Researcher: The target is the flagellar motor protein MotA from Alphaproteobacteria, possibly one domain of it: MAEKQIEEFRALFLDRQNQLIADEILSTGTVDYTPIYPREVMKRALTLSASAMIIVHNHPSGDPTPSKADIQMTKQLDEISKSLGIVLHDHLIIARGSEYSFKSEGLL

The starting binder is a nanobody: EVQLVESGGGVVQPGGSLRLSCAASGFASFDLIDYWYRQAAGIERELIASILFRGNTDYVKSVKGRFTISRDNSENTMYLQMNSLRAEDTGLYYCAKRLLVPNDSDGGNLVLRKYWGQGTLVTVSS

Computed backbone of the complex, before any changes:
């Protein structure tokens, strides 16, 4: 939860009608830097026959500003998902009292 | 367009209880996160409770154990049950939702947007 000392990345996989197929934890860590592997995310998306996904993760620090690693991972995931016909709707970073949307900020 | 309307605010004595409601109207494809914020006089609006679509809840320390956020997806309504109210809980309470909605300016492609209610006043006083 937002009080956690660890980062938790979640993927929400949606079908063509934007109905939730699965909600999965992609990664957990004890520091602000937690690697996400786009190959593993897309493997799940394809296995589930997902048409779209939303990425959600928290920053235990309380600062929702994406790290350079967050930006690079999100950009890679967006490129791969487009090639496979899967929509990355957004990546939302949640911190205590604030949040960051990649879509709203123009990074998606 | 999506609209959120809070209700249930009022005047209550210390130690009392209130239940706030937030009713949503309009179309959304998916309701990702629901929130309650409060704003006391002279203080910035603060997030006090949230509930993720799967039911995971989070609370700030000052309300944990006293306040409970919940949602009823069948009624497009969420709630904040406030117990053991204190004078420090006085303020405007706002609901908010992070919703996946069509973006009219983008040919109806979906975007996550945050919507806010107008606020309901809670006054805790003897």

Where does it sit?

Modeller: It covers hydrophobic strand residues of the target, including Leu12, Val56, Leu92 and Ile94, and reaches the acidic Asp23 and Glu99 and the loop residues Asn18 and His89. Numbering is sequential along each chain, not an antibody scheme. All structures and effects on binding here are computed, not measured in a laboratory.

Researcher: What does p.Leu32Val + p.Arg98Lys + p.Asn103Asp do to the binder?

Modeller: It is predicted to bind worse than the start. Originally, binder Leu32 rests on target Val56, while binder Arg98 lies against target Leu92 and pairs with Glu99. Shorter side chains may reach less well, but the candidate has no reliable pose to confirm that.

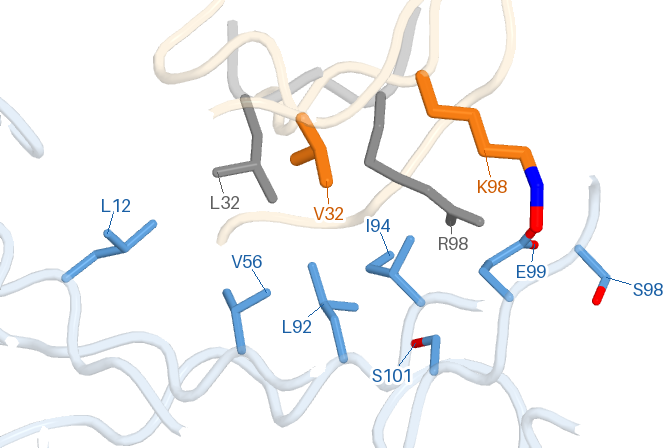
Binder p.Arg98Lys and p.Leu32Val near target Val56, Leu92 and Glu99, with old side chains gray, new ones orange and target residues blue. Only one of the repeated predictions is pictured each time, with dashes for its possible hydrogen bonds; the text counts only contacts that most of the models share.

Researcher: And p.Phe53Lys + p.Asp58Gln + p.Leu100Thr?

Modeller: That is computed to be strongly unfavorable, with no dependable placement. Binder Phe53 in CDR2 normally covers target Leu12, Leu20 and Asp23, and binder Leu100 meets target Asn18 and His89. Losing nonpolar surface at both spots may be costly.

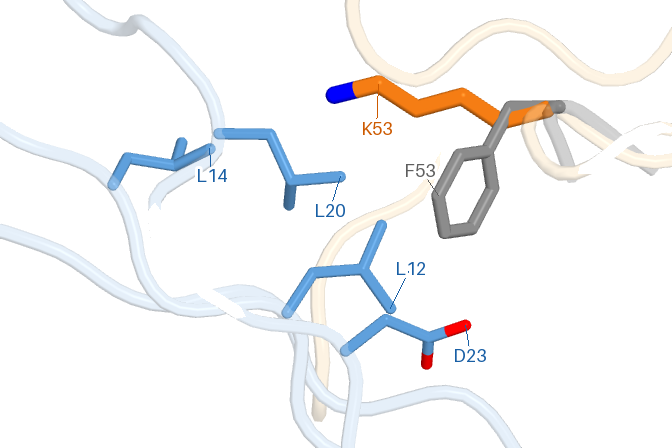
Binder p.Phe53Lys, overlaid on the earlier pose, near target Leu12, Leu20 and Asp23.

Researcher: What about p.Ser29Ile + p.Phe53Thr?

Modeller: Predicted binding is about the same, so the start remains the current lead. Binder Thr53 keeps only target Leu20, while the larger Ile29 in CDR1 settles against target Asn18, possibly compensating.

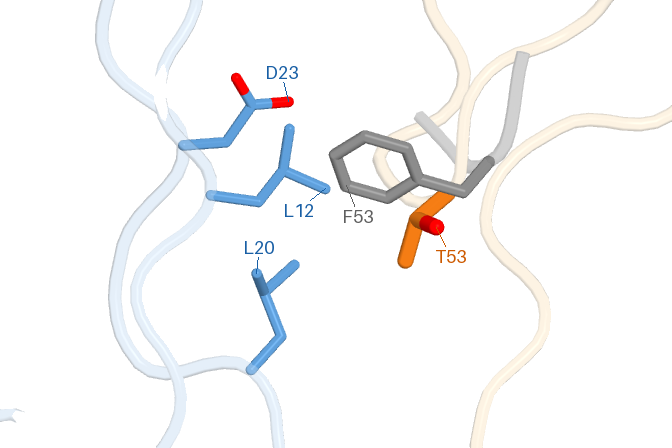
Binder p.Phe53Thr beside target Leu12, Leu20 and Asp23.

Researcher: How does p.Ser29Asn + p.Arg98Asn fare?

Modeller: It is computed to be roughly neutral and is not kept. In a shifted pose, binder Asn98 replaces the salt bridge to target Glu99 with a hydrogen bond, and binder Asn29 bonds to the backbone of target Asn18. A neutral donor at 98 seems tolerable in this combination.

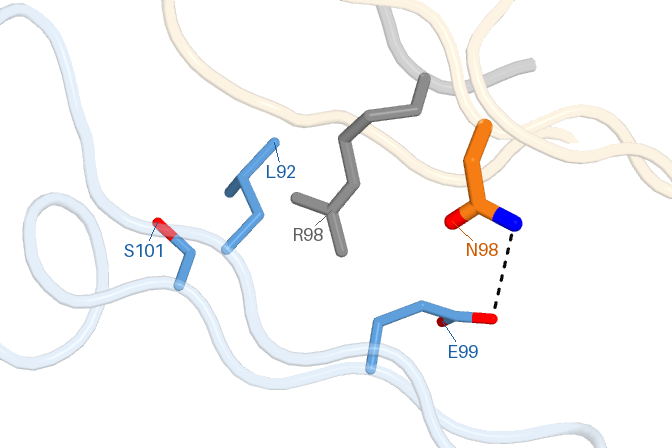
Binder p.Arg98Asn beside target Leu92 and Glu99.

Researcher: And p.Leu32Val + p.Arg98Tyr + p.Lys114Asn?

Modeller: This candidate is predicted to destabilize the complex. It removes both CDR3 positive charges that pair with target Glu99. That is a plausible cause, though its pose is uncertain and binder Leu32 changes too.

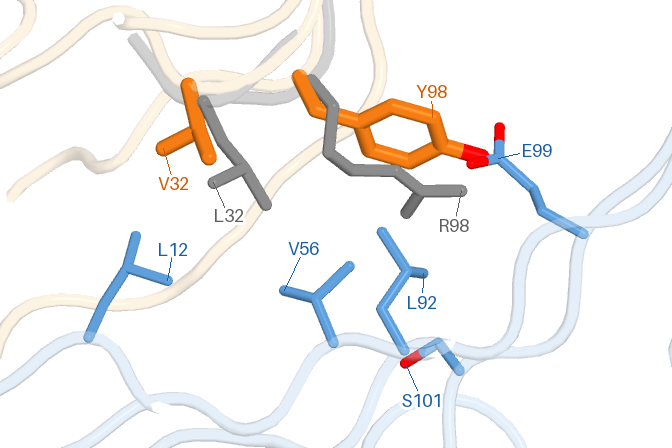
Binder p.Arg98Tyr and p.Leu32Val, overlaid on the earlier pose, near target Val56, Leu92 and Glu99.

Researcher: What happens with p.Phe53Tyr + p.Arg54Asn?

Modeller: It is predicted to bind better and becomes the current lead. Binder Tyr53 keeps the ring's contacts with target Leu12, Leu20 and Asp23 and adds a hydrogen bond to that aspartate. Binder Asn54 only grazes it, giving up arginine's salt bridge. Tyrosine may suit this half-greasy, half-acidic patch, but either replacement could be responsible.

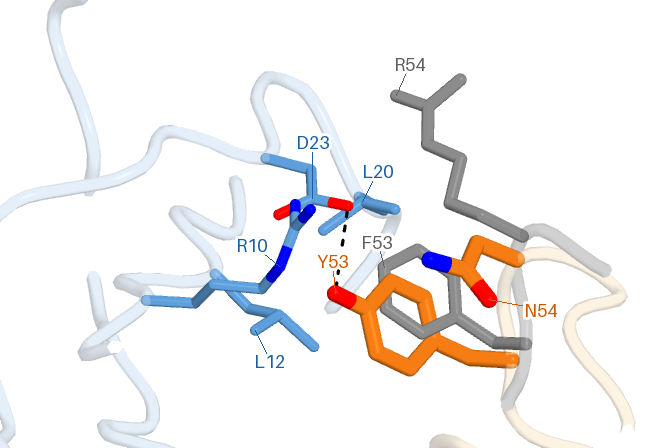
Binder p.Phe53Tyr and p.Arg54Asn near target Leu12, Leu20 and Asp23.

Researcher: From that lead, what does p.Ser29Gly + p.Leu32Val do?

Modeller: Computed binding hardly changes, and the lead stays. Binder Gly29 lets go of target Asn18, while binder Val32 meets target Ile54. Packing elsewhere is gained at target Leu14 and Val56 and reduced at His89 and Asp90, perhaps evening out.

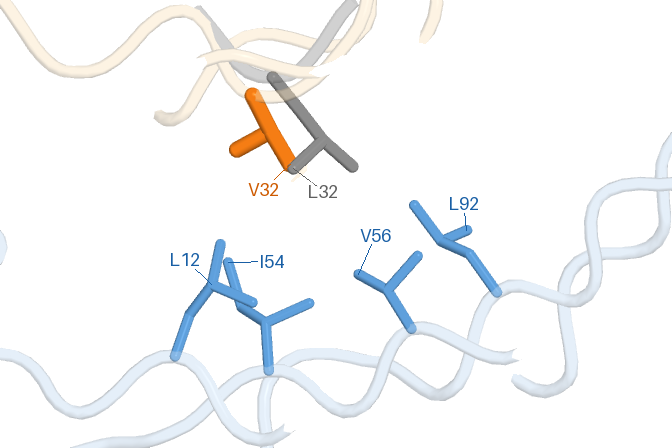
Binder p.Leu32Val among target Leu12, Ile54, Val56 and Leu92.

Researcher: And p.Ser29Leu + p.Tyr53Arg + p.Asp58Leu + p.Lys114Asn?

Modeller: Much worse binding is predicted, without a trustworthy pose. The binder loses both the ring over target Leu12 and Leu20 and a salt bridge to target Glu99. Either may matter, but four simultaneous replacements obscure the cause.

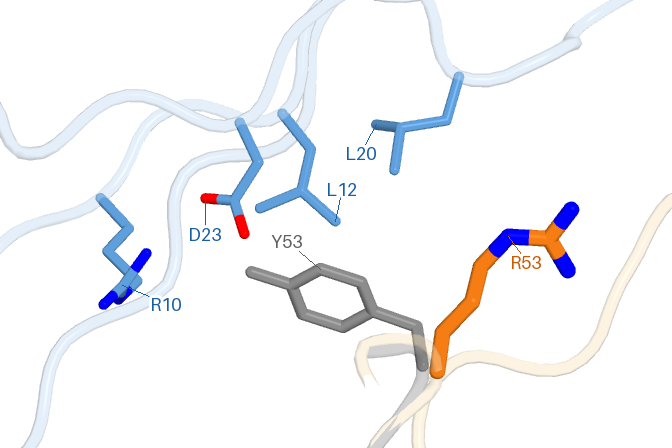
Binder p.Tyr53Arg, overlaid on the earlier pose, near target Leu12, Leu20 and Asp23.

Researcher: What about p.Phe30Leu + p.Leu52Val + p.Tyr53Asn + p.Leu112Asn?

Modeller: The set is predicted to destabilize the complex greatly, leaving its geometry unresolved. In the current lead, binder Phe30 and Tyr53 both cover target Leu12, and binder Leu112 lies on target Asp90. Smaller or more polar side chains may strip away too much packing at once.

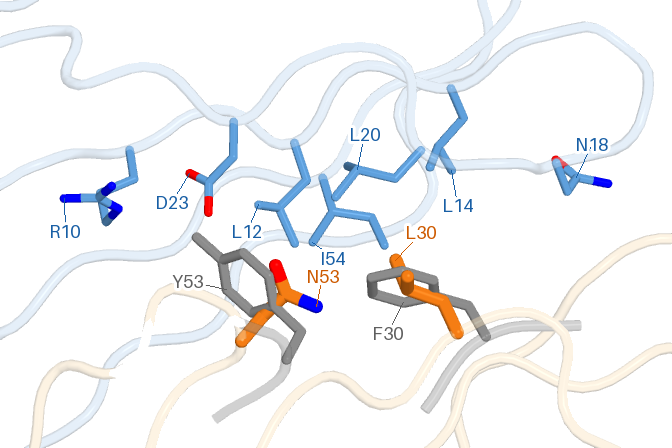
Binder p.Tyr53Asn and p.Phe30Leu near target Leu12, Leu20, Asp23 and Ile54.

Researcher: And p.Phe30Leu + p.Leu100His + p.Asn103Asp?

Modeller: This is computed to be favorable, and all three carry forward. The pose shifts, with binder residue 30 moving from target Leu12 and Ile54 to Leu14. Binder His100 leaves target His89 for Ile54 and Asp90, making a hydrogen bond to the aspartate that a leucine side chain cannot. Binder Asp103 has no lasting contact. The individual contributions cannot be separated.

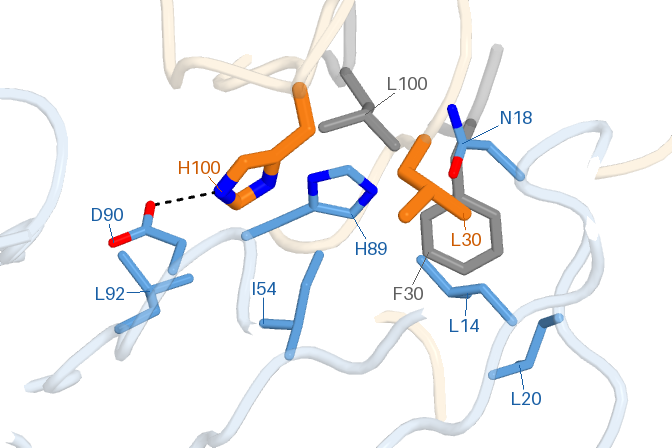
Binder p.Leu100His and p.Phe30Leu near target Leu14, Ile54, His89 and Asp90.

Researcher: How about p.Leu32Ile + p.Ile33Phe + p.Asn56Val + p.Val111Trp?

Modeller: It is predicted to bind worse than the new lead. Binder Ile32 keeps target Leu92 but loses Leu12 and Ile54. Binder Phe33 and Trp111 retain target Ile94 and Lys103, respectively, yet binder Tyr53 parts from target Asp23. The added bulk may disturb the surrounding fit.

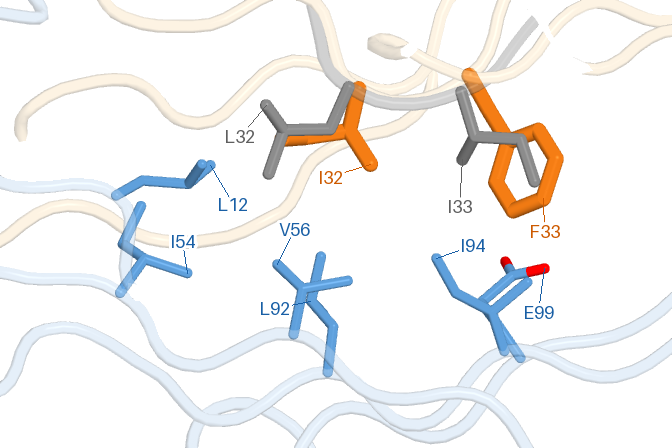
Binder p.Leu32Ile and p.Ile33Phe near target Leu12, Ile54, Leu92 and Ile94.

Researcher: What does p.Leu32Val + p.His100Leu + p.Leu110Phe + p.Arg113Lys give?

Modeller: It is predicted to stabilize the complex and becomes the current lead. Binder Leu100 returns to target Asn18 and His89, and binder Phe110 rests on that asparagine while preserving a backbone hydrogen bond to the histidine. Binder Val32 only brushes the strands, and Lys113 makes no stable contact. As the pose shifts, binder Ser29 bonds to the backbone of target Asn18 and binder Tyr35 leans on target Glu99, so the gain may reflect overall seating.

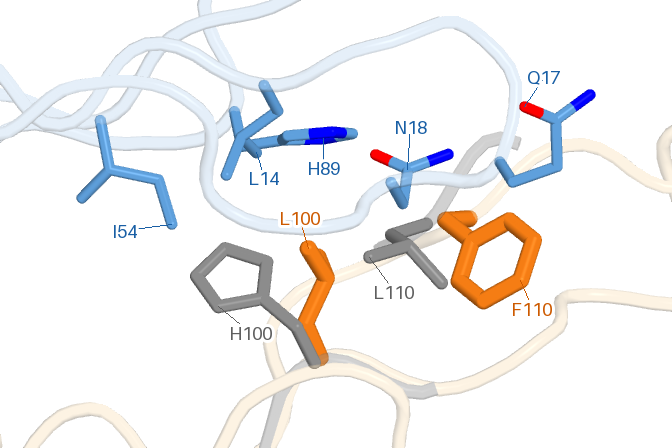
Binder p.Leu110Phe and p.His100Leu near target Asn18 and His89, with the old binder overlaid on the new pose.

Researcher: And p.Leu112Ile + p.Lys114Asn?

Modeller: That pair is computed to be highly unfavorable. Binder Ile112 keeps target Ile54 but trades Asp90 and Leu92 for His89, and binder Asn114 loses the salt bridge to target Glu99. Each candidate with Asn114 so far is predicted to bind worse, suggesting the charge matters, although that replacement always has company.

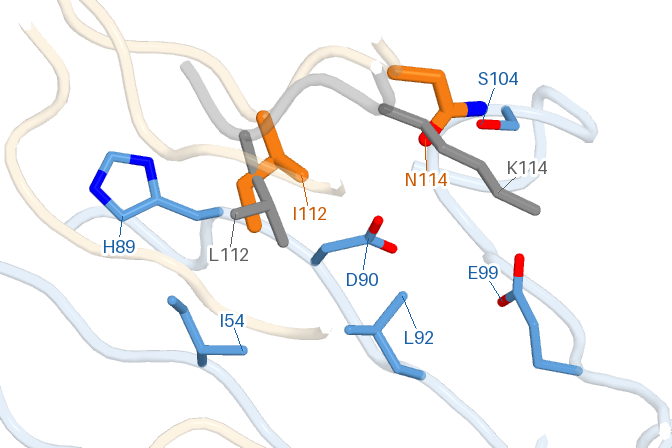
Binder p.Leu112Ile and p.Lys114Asn near target Ile54, Asp90, Leu92 and Glu99.

Researcher: What about p.Tyr53Thr + p.Asp58Ser?

Modeller: Predicted binding is essentially level, and the lead is unchanged. Binder Thr53 scarcely reaches target Leu12, Leu20 and Asp23, and binder Ser58 forfeits a salt bridge to target Arg96. New packing, including binder Val32 on target Leu12 and binder Ile33 on target Leu92, may offset this.

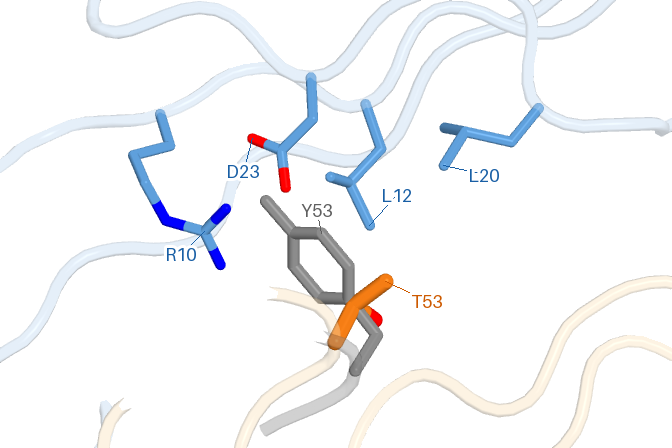
Binder p.Tyr53Thr beside target Leu12, Leu20 and Asp23.

Researcher: And p.Ser29Gly + p.Asn56Pro?

Modeller: Worse binding is predicted. Binder Gly29 loses both its hydrogen bond and its packing with target Asn18. Binder Pro56 meets target Arg10, while binder Tyr53 loses target Leu12 and Asp23, perhaps because proline constrains CDR2. Glycine was tolerated earlier, when that lead had no such bond to lose.

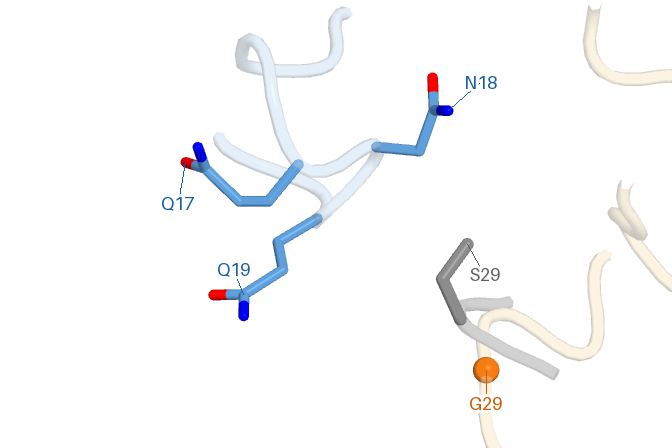
Binder p.Ser29Gly beside target Gln17, Asn18 and Gln19.

Researcher: How does p.Ser29Ile + p.Tyr53Thr fare?

Modeller: It is computed to be unfavorable. Binder Ile29 still touches target Asn18, but its hydrogen bonding moves to Gln19, and binder Thr53 retains only target Leu20. The pose shifts, and binder Asp58 loses its packing against target Arg96. The same two residues were neutral in the starting binder, so context appears to matter.

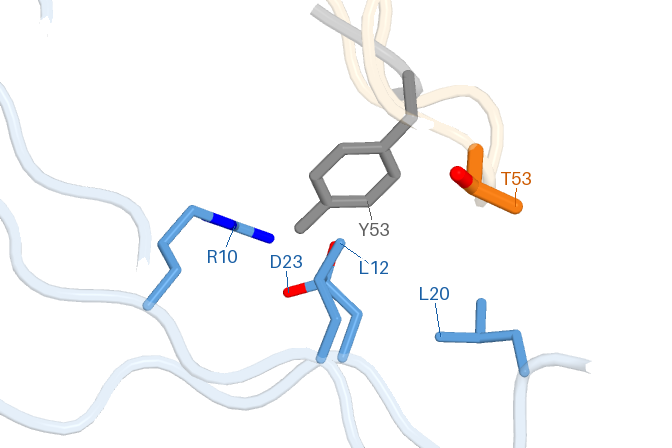
Binder p.Tyr53Thr near target Arg10, Leu12, Leu20 and Asp23.

Researcher: And p.Leu30Gln + p.Ser50Asp?

Modeller: These are predicted to destabilize the complex severely. Binder Leu30 skims target Leu12, Leu14, Leu20 and Ile54, whereas glutamine drifts toward target Asn18 and Gln19. Binder Asp50 puts a charge beside target Ile94. Shedding water from polar groups near greasy surfaces may be costly, but such light contacts do not explain the size of the drop.

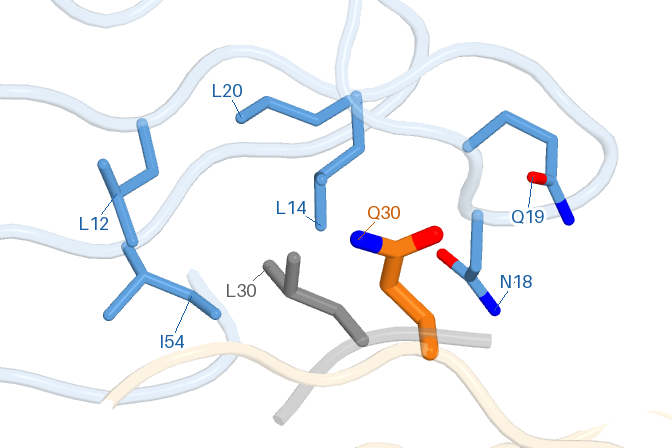
Binder p.Leu30Gln near target Leu12, Leu14, Asn18 and Leu20.

Researcher: What about p.Leu30Phe + p.Tyr53Phe?

Modeller: No clear change in binding is predicted, so it is not adopted. Binder Phe30 sits more fully on target Leu12 and Leu20, while binder Phe53 keeps the ring's packing without the hydrogen bond to target Asp23. That bond seems dispensable here.

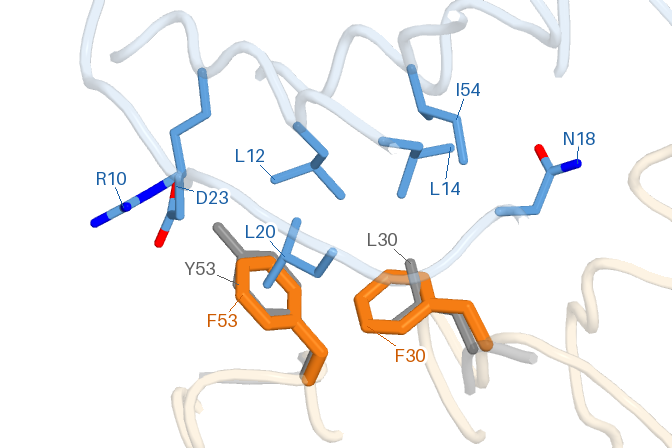
Binder p.Tyr53Phe and p.Leu30Phe near target Leu12, Leu20 and Asp23.

Researcher: Which design is best overall?

Modeller: The current lead, carrying p.Phe30Leu + p.Leu32Val + p.Phe53Tyr + p.Arg54Asn + p.Asn103Asp + p.Leu110Phe + p.Arg113Lys, with Leu100 restored. It is predicted to bind far better than the start, with a confidently modelled interface. Its sequence is: EVQLVESGGGVVQPGGSLRLSCAASGFASLDVIDYWYRQAAGIERELIASILYNGNTDYVKSVKGRFTISRDNSENTMYLQMNSLRAEDTGLYYCAKRLLVPDDSDGGNFVLKKYWGQGTLVTVSS

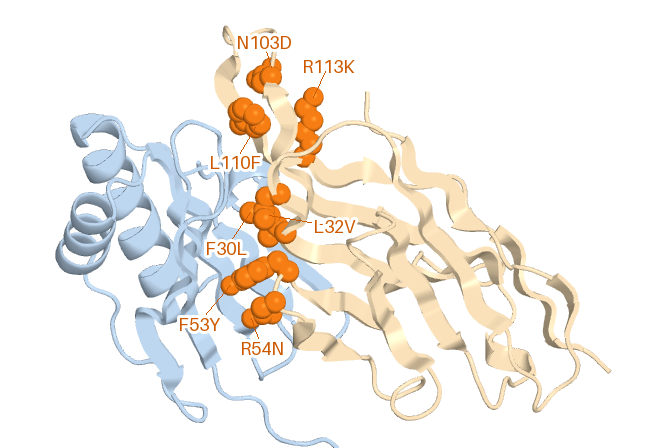
The whole final complex, with the target pale blue, the binder pale orange and side chains that differ from the start as orange spheres.

Researcher: What does this target want from a binder?

Modeller: The predictions favor hydrophobic cover for the strands, with binder Ile33 on target Ile94, binder Leu52 on target Val56, and binder Leu112 on target Ile54 and Leu92. They favor positive charges and hydrogen-bond donors around target Glu99, supplied by binder Arg98, Lys114 and Tyr35. At the target's Asn18 and His89 loops, binder Ser29 offers a small hydrogen-bonding residue, and Leu100 and Phe110 offer nonpolar bulk. Binder position 53 does most consistently well with an aromatic ring over target Leu12, Leu20 and Asp23, while threonine passes only in some combinations.

In the binder, the predictions argue against losing Lys114, placing lysine, arginine or asparagine at 53, and combining a polar residue at 30 with an acid at 50. Each warning comes from grouped replacements, so none convicts a single residue.